Mutating a Helical Minibinder Against a DUF3224 Protein

The surface covered by the binder consisted of several strands and their adjoining loops on a DUF3224 domain-containing protein from Saccharophagus degradans. It mixed aromatic and aliphatic side chains with polar groups and exposed backbone. The binder, a 64-residue miniprotein, met it mainly through its fourth helix.

Target sequence: MQIKGTFNVSQWQETTHVEAPRKMSSAKVQYQLAGDIEGVTDIVYAMCYLSESQAVFQGVHQVSAIINGKKGTFAMLENGEFIAPATSGTWQIVKGSGTEELTNIAGEGTFKAEHGGEMKYELNIRV

Starting binder sequence: MSKVVERMFEVAENDPDKFLELYDDPDAVAEYFGVDNPEESIGSIQFQYVMFENQLKKLAEERQ

Here is the predicted structure of the unmutated complex.
């Protein structure tokens, strides 16, 4: 089943670990999720800045949400890139990570955020 | 929140007309906020800006 919506950043704390020759950092981030997912995701990212205009990152999400009236938590793996002025990537639900009414949740999808646009996600899930 | 994003919110709140001059040009945003944040690369500033720009624009429009 396809689910979609928007998200907004509510926290971003970045820490530099390697300054040169390419900046590597981690970030503790939180998004508020709206639309078909109603909830919050807490994320730890690892990021590498490849140039003045490009970065790559990976993250692990802990999502706490309601989806179609079903409440629970699950983890996601994220692979993403920033190519100025946009960021995009993939979200993959970790099999076996679901709790409560979302115990059997599985699926994958994409997200994007670009200058002048909304920050959007779209997932194909199985419950 | 990062120091550069805190500065973006300060300008959007306290000088909204200045922020609104910049907001539609991520390169101009990165240049402006990079002056006081020399440890941040242009790419880092733009990435953080893209992630916060809708909240920043909303704040600046409310304070204008």
């Amino acid at each position: 089943m396809q689910i979609k919506g928007t998200f907004n950043v509510s926290q971003w704390q970045e820490t530099t670990h390697v300054e040169a020759p390419r900046k590597m950092s981690s970030a503790k981030v939180q998004y508020q999720l709206a639309g078909d997912i109603e909830g919050v995701t807490d994320i730890v990212y690892a990021m590498c800045y490849l140039s003045e205009s490009q970065a790559v990152f990976q993250g692990v999400h802990q999502v706490s949400a309601i989806i179609n009236g079903k409440k629970g938590t699950f983890a996601m793996l994220e692979n993403g890139e920033f190519i100025a002025p946009a960021t995009s990537g993939t979200w993959q639900i970790v099999k076996g990570s679901g709790t409560e009414e979302l115990t059997n949740i599985a699926g994958e999808g994409t997200f994007k955020a670009e200058h002048g646009g909304e920050m959007k996600y779209e997932l194909n899930i199985r419950v | 929140m990062s120091k550069v994003v805190e500065r973006m919110f300060e300008v959007a709140e306290n000088d909204p007309d200045k922020f609104l001059e910049l907001y539609d040009d991520p390169d101009a945003v990165a240049e402006y906020f990079g002056v006081d944040n020399p440890e941040e690369s242009i790419g880092s500033i733009q990435f953080q800006y893209v992630m916060f720009e809708n909240q920043l624009k909303k704040l600046a429009e409310e304070r204008q």

All structures and binding changes described here came from computational prediction, and none was observed in an experiment. Each round introduced mutations into the baseline, meaning the best design up to that point, and compared the variant with it.

1. In simulations, the S2T + V50H variant was predicted to bind more favorably than the starting design. Val50, in helix 4, had rested against target Phe82, Pro85 and Glu114. His50 kept the Phe82 contact, reached Ala86 and Ala113, and hydrogen-bonded to the Pro85 backbone and to both the backbone and side chain of Thr87. Near the binder's N terminus, Thr2 lost the backbone hydrogen bond from Ser2 to target Trp12. The histidine was thus the likelier source of the gain, though it was not tested alone. Both mutations entered the baseline.

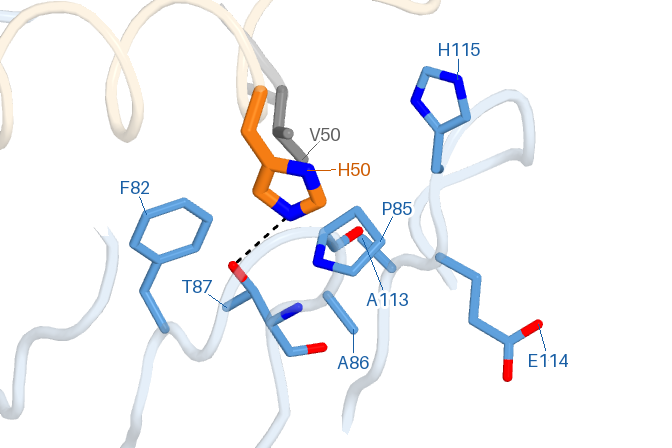
V50H near target Phe82, Pro85 and Thr87, with the old side chain gray, the new one orange and target residues blue, as in all close-ups. Here and below, any dashes link polar atoms that lie close in one sampled model; a bond that most other predictions lack is treated as absent in the text.

2. F47Y + E53R + Q55Y was predicted to make the binder far inferior to the baseline, and all three helix 4 mutations were discarded. Phe47 had sat among target Trp12, Met47, Tyr49, Phe57 and Phe82, while Glu53 hydrogen-bonded to His115 and Gln55 to the Val9 backbone. The variant could not be placed reliably on the target. A hydroxyl in a hydrophobic pocket, a charge reversal and a bulky ring were all plausible liabilities.

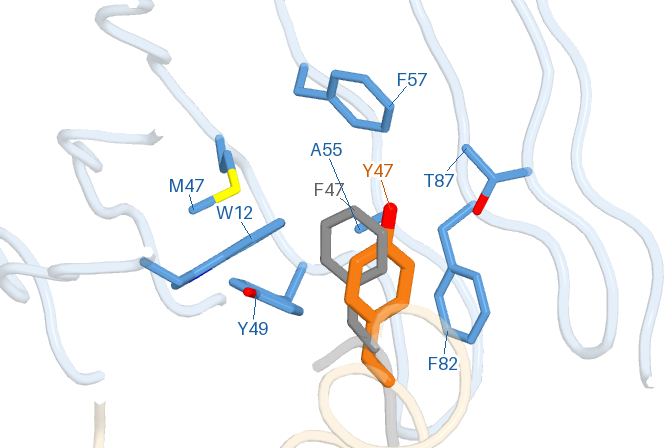
F47Y among target Trp12, Met47, Tyr49, Phe57 and Phe82, with the variant laid onto the earlier design's pose.

3. When introduced into the binder, S41D + Q48V impaired predicted binding. Ser41, in the loop before helix 4, had only grazed target Lys23, whereas Gln48 lay against target Trp12 and hydrogen-bonded to Glu14. No dependable pose emerged, but valine is short and has no polar group, so it probably could not fill both of the glutamine's roles. The baseline stood.

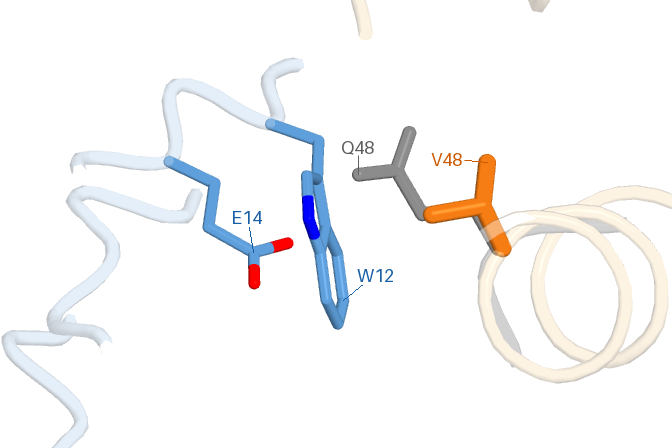
Q48V beside target Trp12 and Glu14.

4. Introducing D24E + F47I lowered computed binding, and the pair was dropped. Binder loop residue 24 made only marginal contact with target His115 in either form. Ile47 still touched target Met47, Tyr49 and Phe82 but no longer reached Trp12 or Phe57, suggesting that a branched aliphatic side chain could not span the pocket as a flat ring did.

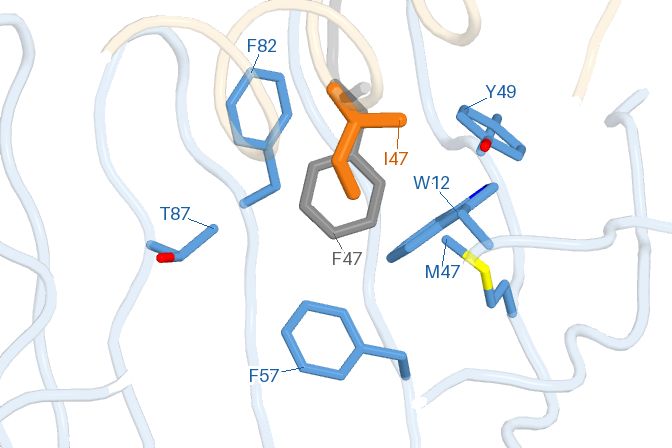
F47I with target Trp12, Met47, Tyr49, Phe57 and Phe82.

5. In complex with the target, the E53D + N54Q variant was computed to bind more favorably than the baseline, and it replaced that design. Asp53 preserved the glutamate's packing and hydrogen bond with target His115 and added a bond to the Gly116 backbone. Gln54, like the asparagine before it, only brushed target residues 116 to 118. Binder Tyr23 and Tyr49 also engaged His115. The shorter acid may have fitted this loop more closely, although the two mutations were not separated.

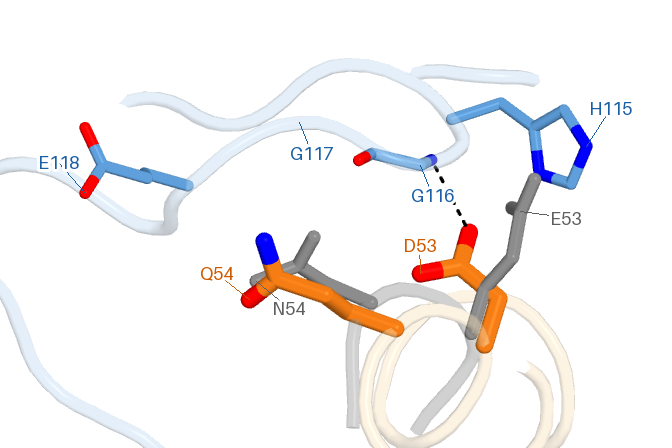
E53D and N54Q beside the target loop from His115 to Glu118.

6. As a predicted binder, the H50Y + M51W variant fell far below the baseline and was set aside. His50 had been hydrogen-bonded around target Thr87, and Met51 had nestled among target Val9, Trp12, Tyr31 and Met119. The variant's position on the target was uncertain. Enlarging two adjacent residues on the binding face may have crowded the helix away from the surface.

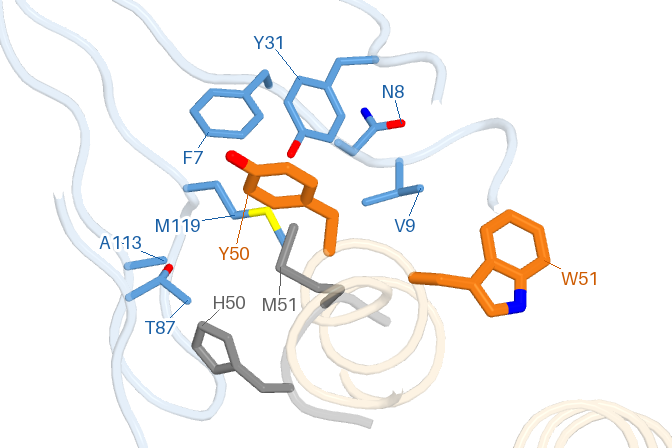
H50Y and M51W near target Val9, Tyr31, Thr87 and Met119, with the variant laid onto the earlier design's pose.

7. Once in the binder, V5I + Q48Y improved predicted binding. Val5, in helix 1, had made no lasting contact, but the longer Ile5 reached target Trp12. Gln48 by then touched only Trp12, whereas Tyr48 lay against both Trp12 and Glu14 and hydrogen-bonded to the latter. Binder Met1 and Thr2 also settled onto this strand. Tyrosine seemed well suited here, offering a ring to the tryptophan and a hydroxyl to the acid. Both mutations were carried forward.

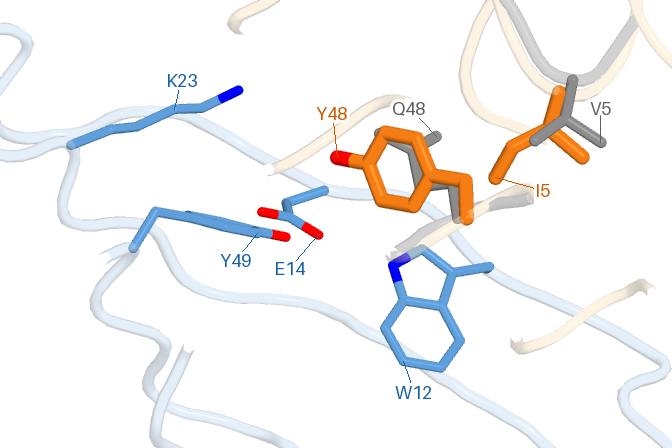
Q48Y and V5I near target Trp12 and Glu14.

8. Introducing S41L + F52L sharply lowered predicted binding, leaving the baseline unchanged. Binder Ser41 had scarcely met target Lys23, while Phe52 in helix 4 had covered target Val9 and Trp12. Losing that aromatic surface was a reasonable explanation, but no reliable pose was obtained, and a leucine in the loop could also have contributed.

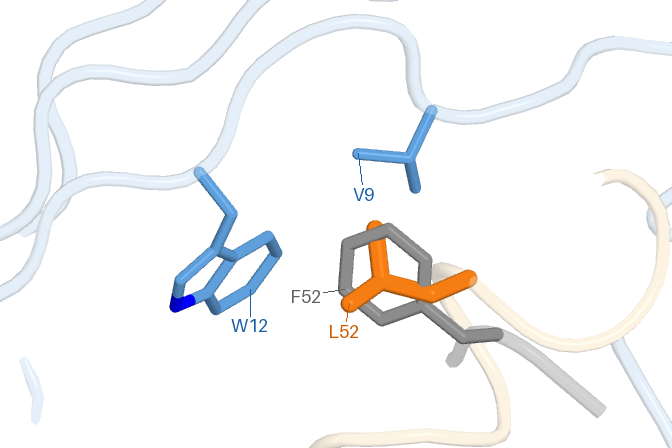
F52L beside target Val9 and Trp12.

9. In simulations, the D24P + D53E variant was predicted to bind less favorably than the baseline, and it was rejected. Proline removed the hydrogen bond that binder Asp24 now made to target His115, and binder Tyr23 stopped packing against that histidine. Glu53 kept its bond to His115 but lost the one to the Gly116 backbone. This agreed with the preference for aspartate suggested in round 5, though the proline could equally have been responsible.

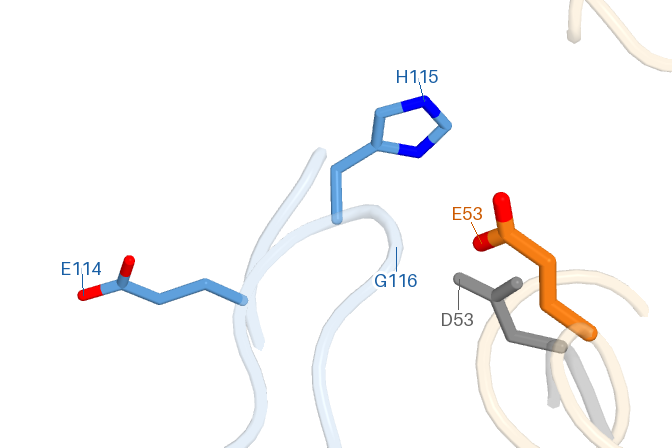
D53E near target Glu114, His115 and Gly116.

10. F19L + V35K + Q46K was predicted to make the binder superior to the baseline, and all three were adopted. Positions 19 and 35, in helices 2 and 3, had no persistent target contact before or after. Gln46 had leaned on target Phe82, and Lys46 only skimmed Phe82 and Glu52. Binder Asp53 regained packing against target His115. A positive charge near Glu52 might have helped, but the contacts did not really explain the gain.

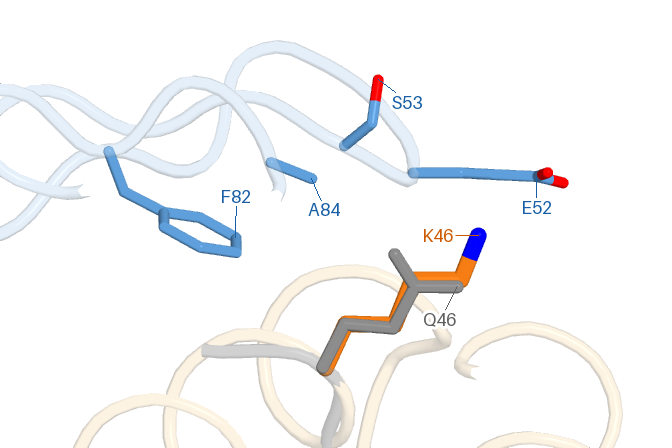
Q46K near target Glu52 and Phe82.

11. When introduced into the binder, D24Q + H50Q had essentially no effect on computed binding, so the baseline was retained. Gln24 gave up the aspartate's hydrogen bond to target His115. Gln50 touched less of the target than histidine had, but stayed against Phe82 and Ala86 and hydrogen-bonded to Thr87 and the Ala113 backbone. Apparently neither the imidazole at 50 nor the acid at 24 was indispensable.

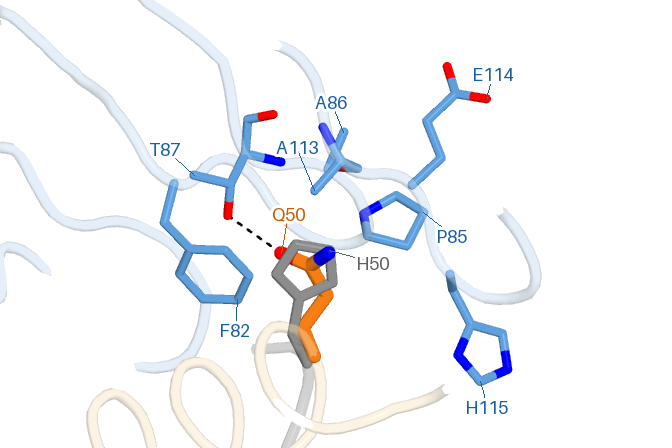
H50Q among target Phe82, Ala86, Thr87 and Ala113.

12. Introducing G43L + M51E greatly lowered predicted binding, and neither mutation was kept. Gly43, early in helix 4, had lain close to target Tyr49, Ser51 and Glu52, where there may have been little room for leucine. Glutamate brought a charge to the position where Met51 had met target Val9, Trp12, Tyr31 and Met119, and burying a charge is usually costly. Both explanations remained tentative because the variant found no convincing pose.

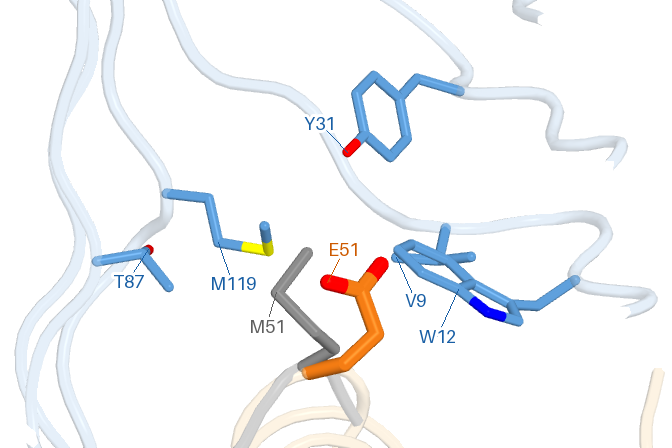
M51E near target Val9, Trp12, Tyr31 and Met119, with the variant laid onto the earlier design's pose.

13. In complex with the target, the S44T + F47L variant was computed to bind far less favorably than the baseline, and it was discarded. Thr44 preserved the serine's hydrogen bond to target Lys23 and its contact with target Tyr49. Leu47, however, kept only Tyr49 and Phe82, losing target Trp12, Met47, Phe57 and Thr87. Binder Thr2 also lost hydrogen bonds to the Trp12 strand. As with isoleucine in round 4, an underfilled pocket was the likely cause.

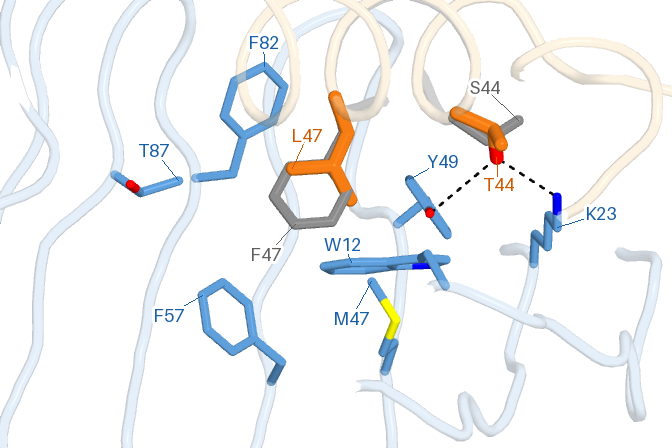
F47L and S44T with target Trp12, Lys23, Met47, Tyr49, Phe57 and Phe82.

14. Y23L + E39T was predicted to leave the binder inferior to the baseline and was not adopted. Tyr23, in helix 2, had packed against target His115 and hydrogen-bonded to it through its own backbone, whereas Leu23 hardly reached it. In the loop, Thr39 lost only the glutamate's faint contact with target Lys23. Since binder Asp53 also stopped packing against His115, the tyrosine may have helped hold that histidine in place.

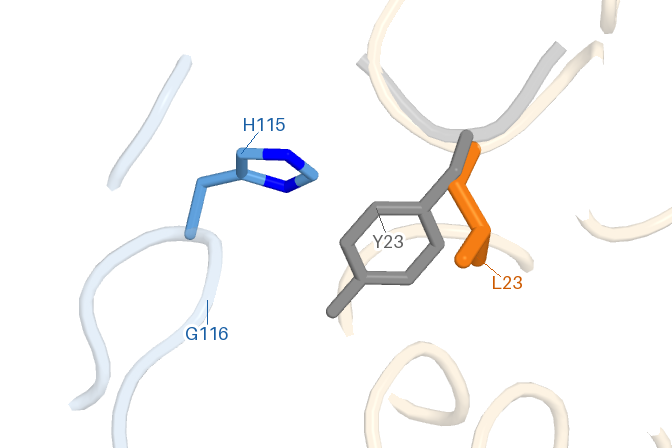
Y23L beside target His115 and Gly116.

15. When introduced into the binder, I42L + S44E impaired modelled binding, and the baseline stood. Leu42 touched target Glu52 just as isoleucine had. Glu44 replaced the serine's hydrogen bond to target Lys23 with a salt bridge, but it also came close to target Glu14, and binder Glu40 lost its own bridge to Lys23. The variant thus appeared to trade one ion pair for another while adding a repulsion.

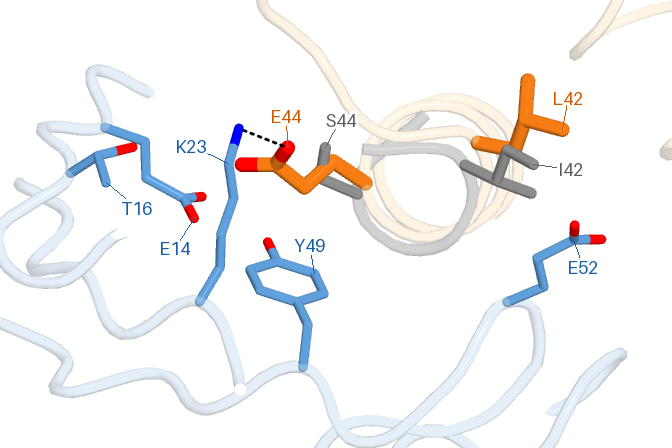
S44E and I42L near target Glu14, Lys23, Tyr49 and Glu52.

16. Introducing H50L raised predicted binding, and this variant became the baseline. Leucine gave up the histidine's hydrogen bonds to target Pro85 and Thr87, and instead packed against Phe82, Pro85, Ala86, Thr87, Glu114 and His115. Because the mutation was made alone, the gain could be assigned to it. Polar groups pay to shed water on binding, so a well-fitting nonpolar side chain may have been worth more than those bonds.

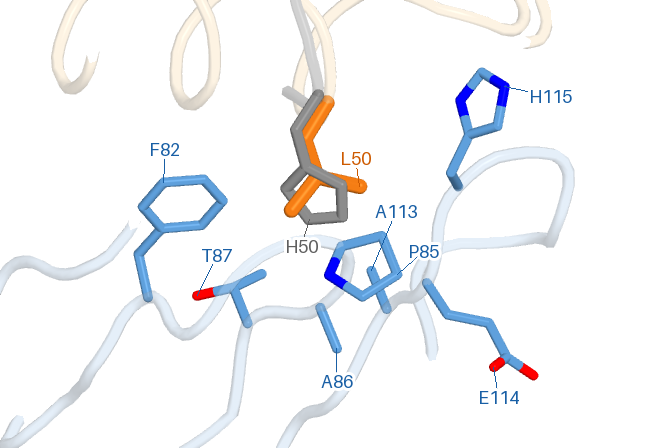
H50L among target Phe82, Pro85, Ala86, Thr87, Glu114 and His115.

17. In simulations, the K46I + Y48S variant was predicted to bind far less favorably than the baseline, and it was dropped. Ile46 touched target Phe82 as the lysine had. Ser48 lost all of the tyrosine's contacts with target Trp12 and Glu14, and the binder's N terminus loosened from the same strand. The serine's hydroxyl was presumably on too short a side chain to substitute, though removing the charge at 46 may also have mattered.

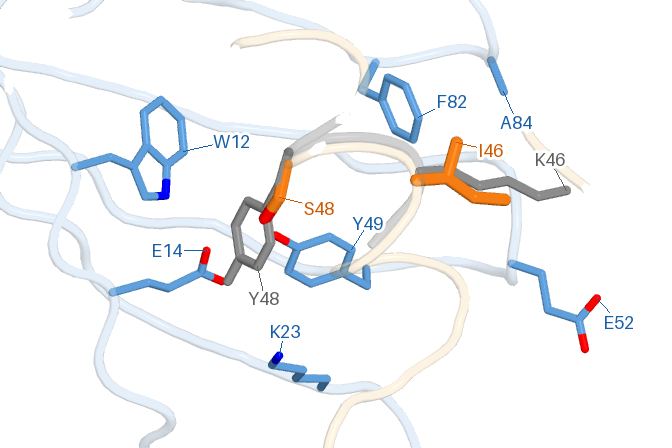
K46I and Y48S with target Trp12, Glu14, Glu52 and Phe82.

18. G43S + Y48R + L50I was predicted to make the binder far inferior to the baseline, and none of the three was kept. Ser43 added hydrogen bonds to the backbone of target Ser51 and Glu52. Arg48 stayed against target Trp12 and formed a salt bridge with Glu14, but approached the like-charged Lys23. Ile50 lost the leucine's contacts with target Ala86, Thr87 and Glu114, and hydrogen bonds from binder Thr2 and Asp24 disappeared. The new polar contacts apparently did not offset the repulsion and these losses.

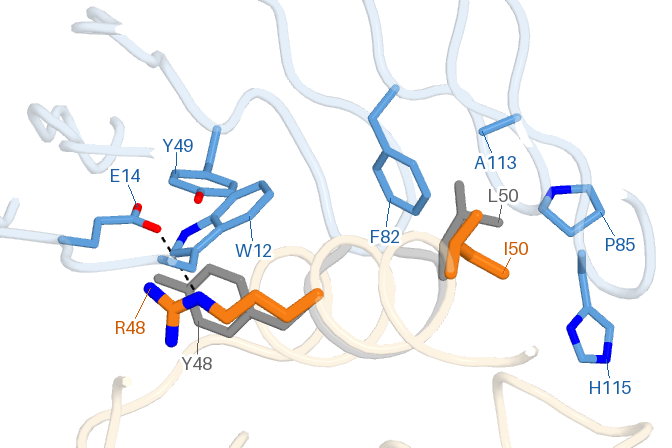
L50I and Y48R near target Trp12, Glu14, Phe82, Pro85 and His115.

The best design overall was that of round 16, which carried S2T + V5I + F19L + V35K + Q46K + Q48Y + V50L + E53D + N54Q. It was predicted to bind far better than the starting design, and its interface was modelled with confidence.

Final binder sequence: MTKVIERMFEVAENDPDKLLELYDDPDAVAEYFGKDNPEESIGSIKFYYLMFDQQLKKLAEERQ

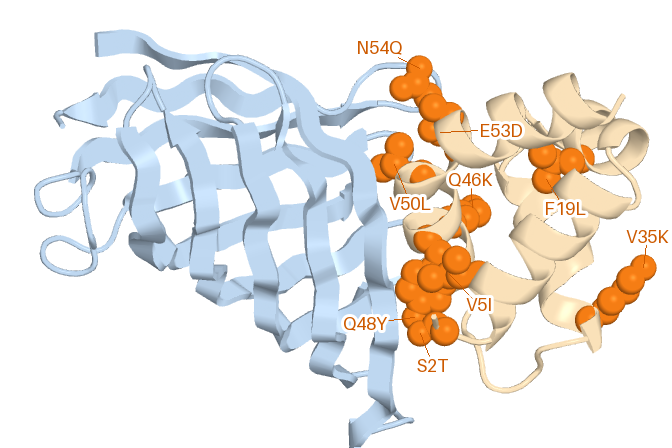
The whole final complex, with the target pale blue, the binder pale orange and the side chains that differ from the start as orange spheres.

For this target, the predictions favored a hydrophobic face on helix 4: phenylalanine at 47 spanning the pocket from target Trp12 to Phe82, leucine at 50 beside Phe82 and Pro85, and methionine at 51 and phenylalanine at 52 over Val9 and Trp12. Tyrosine at 48 suited target Trp12 and Glu14, with Ile5 and the binder's N terminus alongside. Around target His115, they favored a short acid at 53 and a tyrosine at 23, while a small, neutral serine at 44 served target Lys23.

The predictions disfavored variants with aliphatic residues or tyrosine at 47, short side chains at 48, extra bulk at 50 and 51 together, a charge at 51, or a side chain at 43. Charges at 44 or 48 also fared poorly, probably because target Glu14 and Lys23 lay close enough that attracting one meant repelling the other. Only the preference for leucine over histidine at 50 was tested alone, and the rest were inferred from mutations made in combination.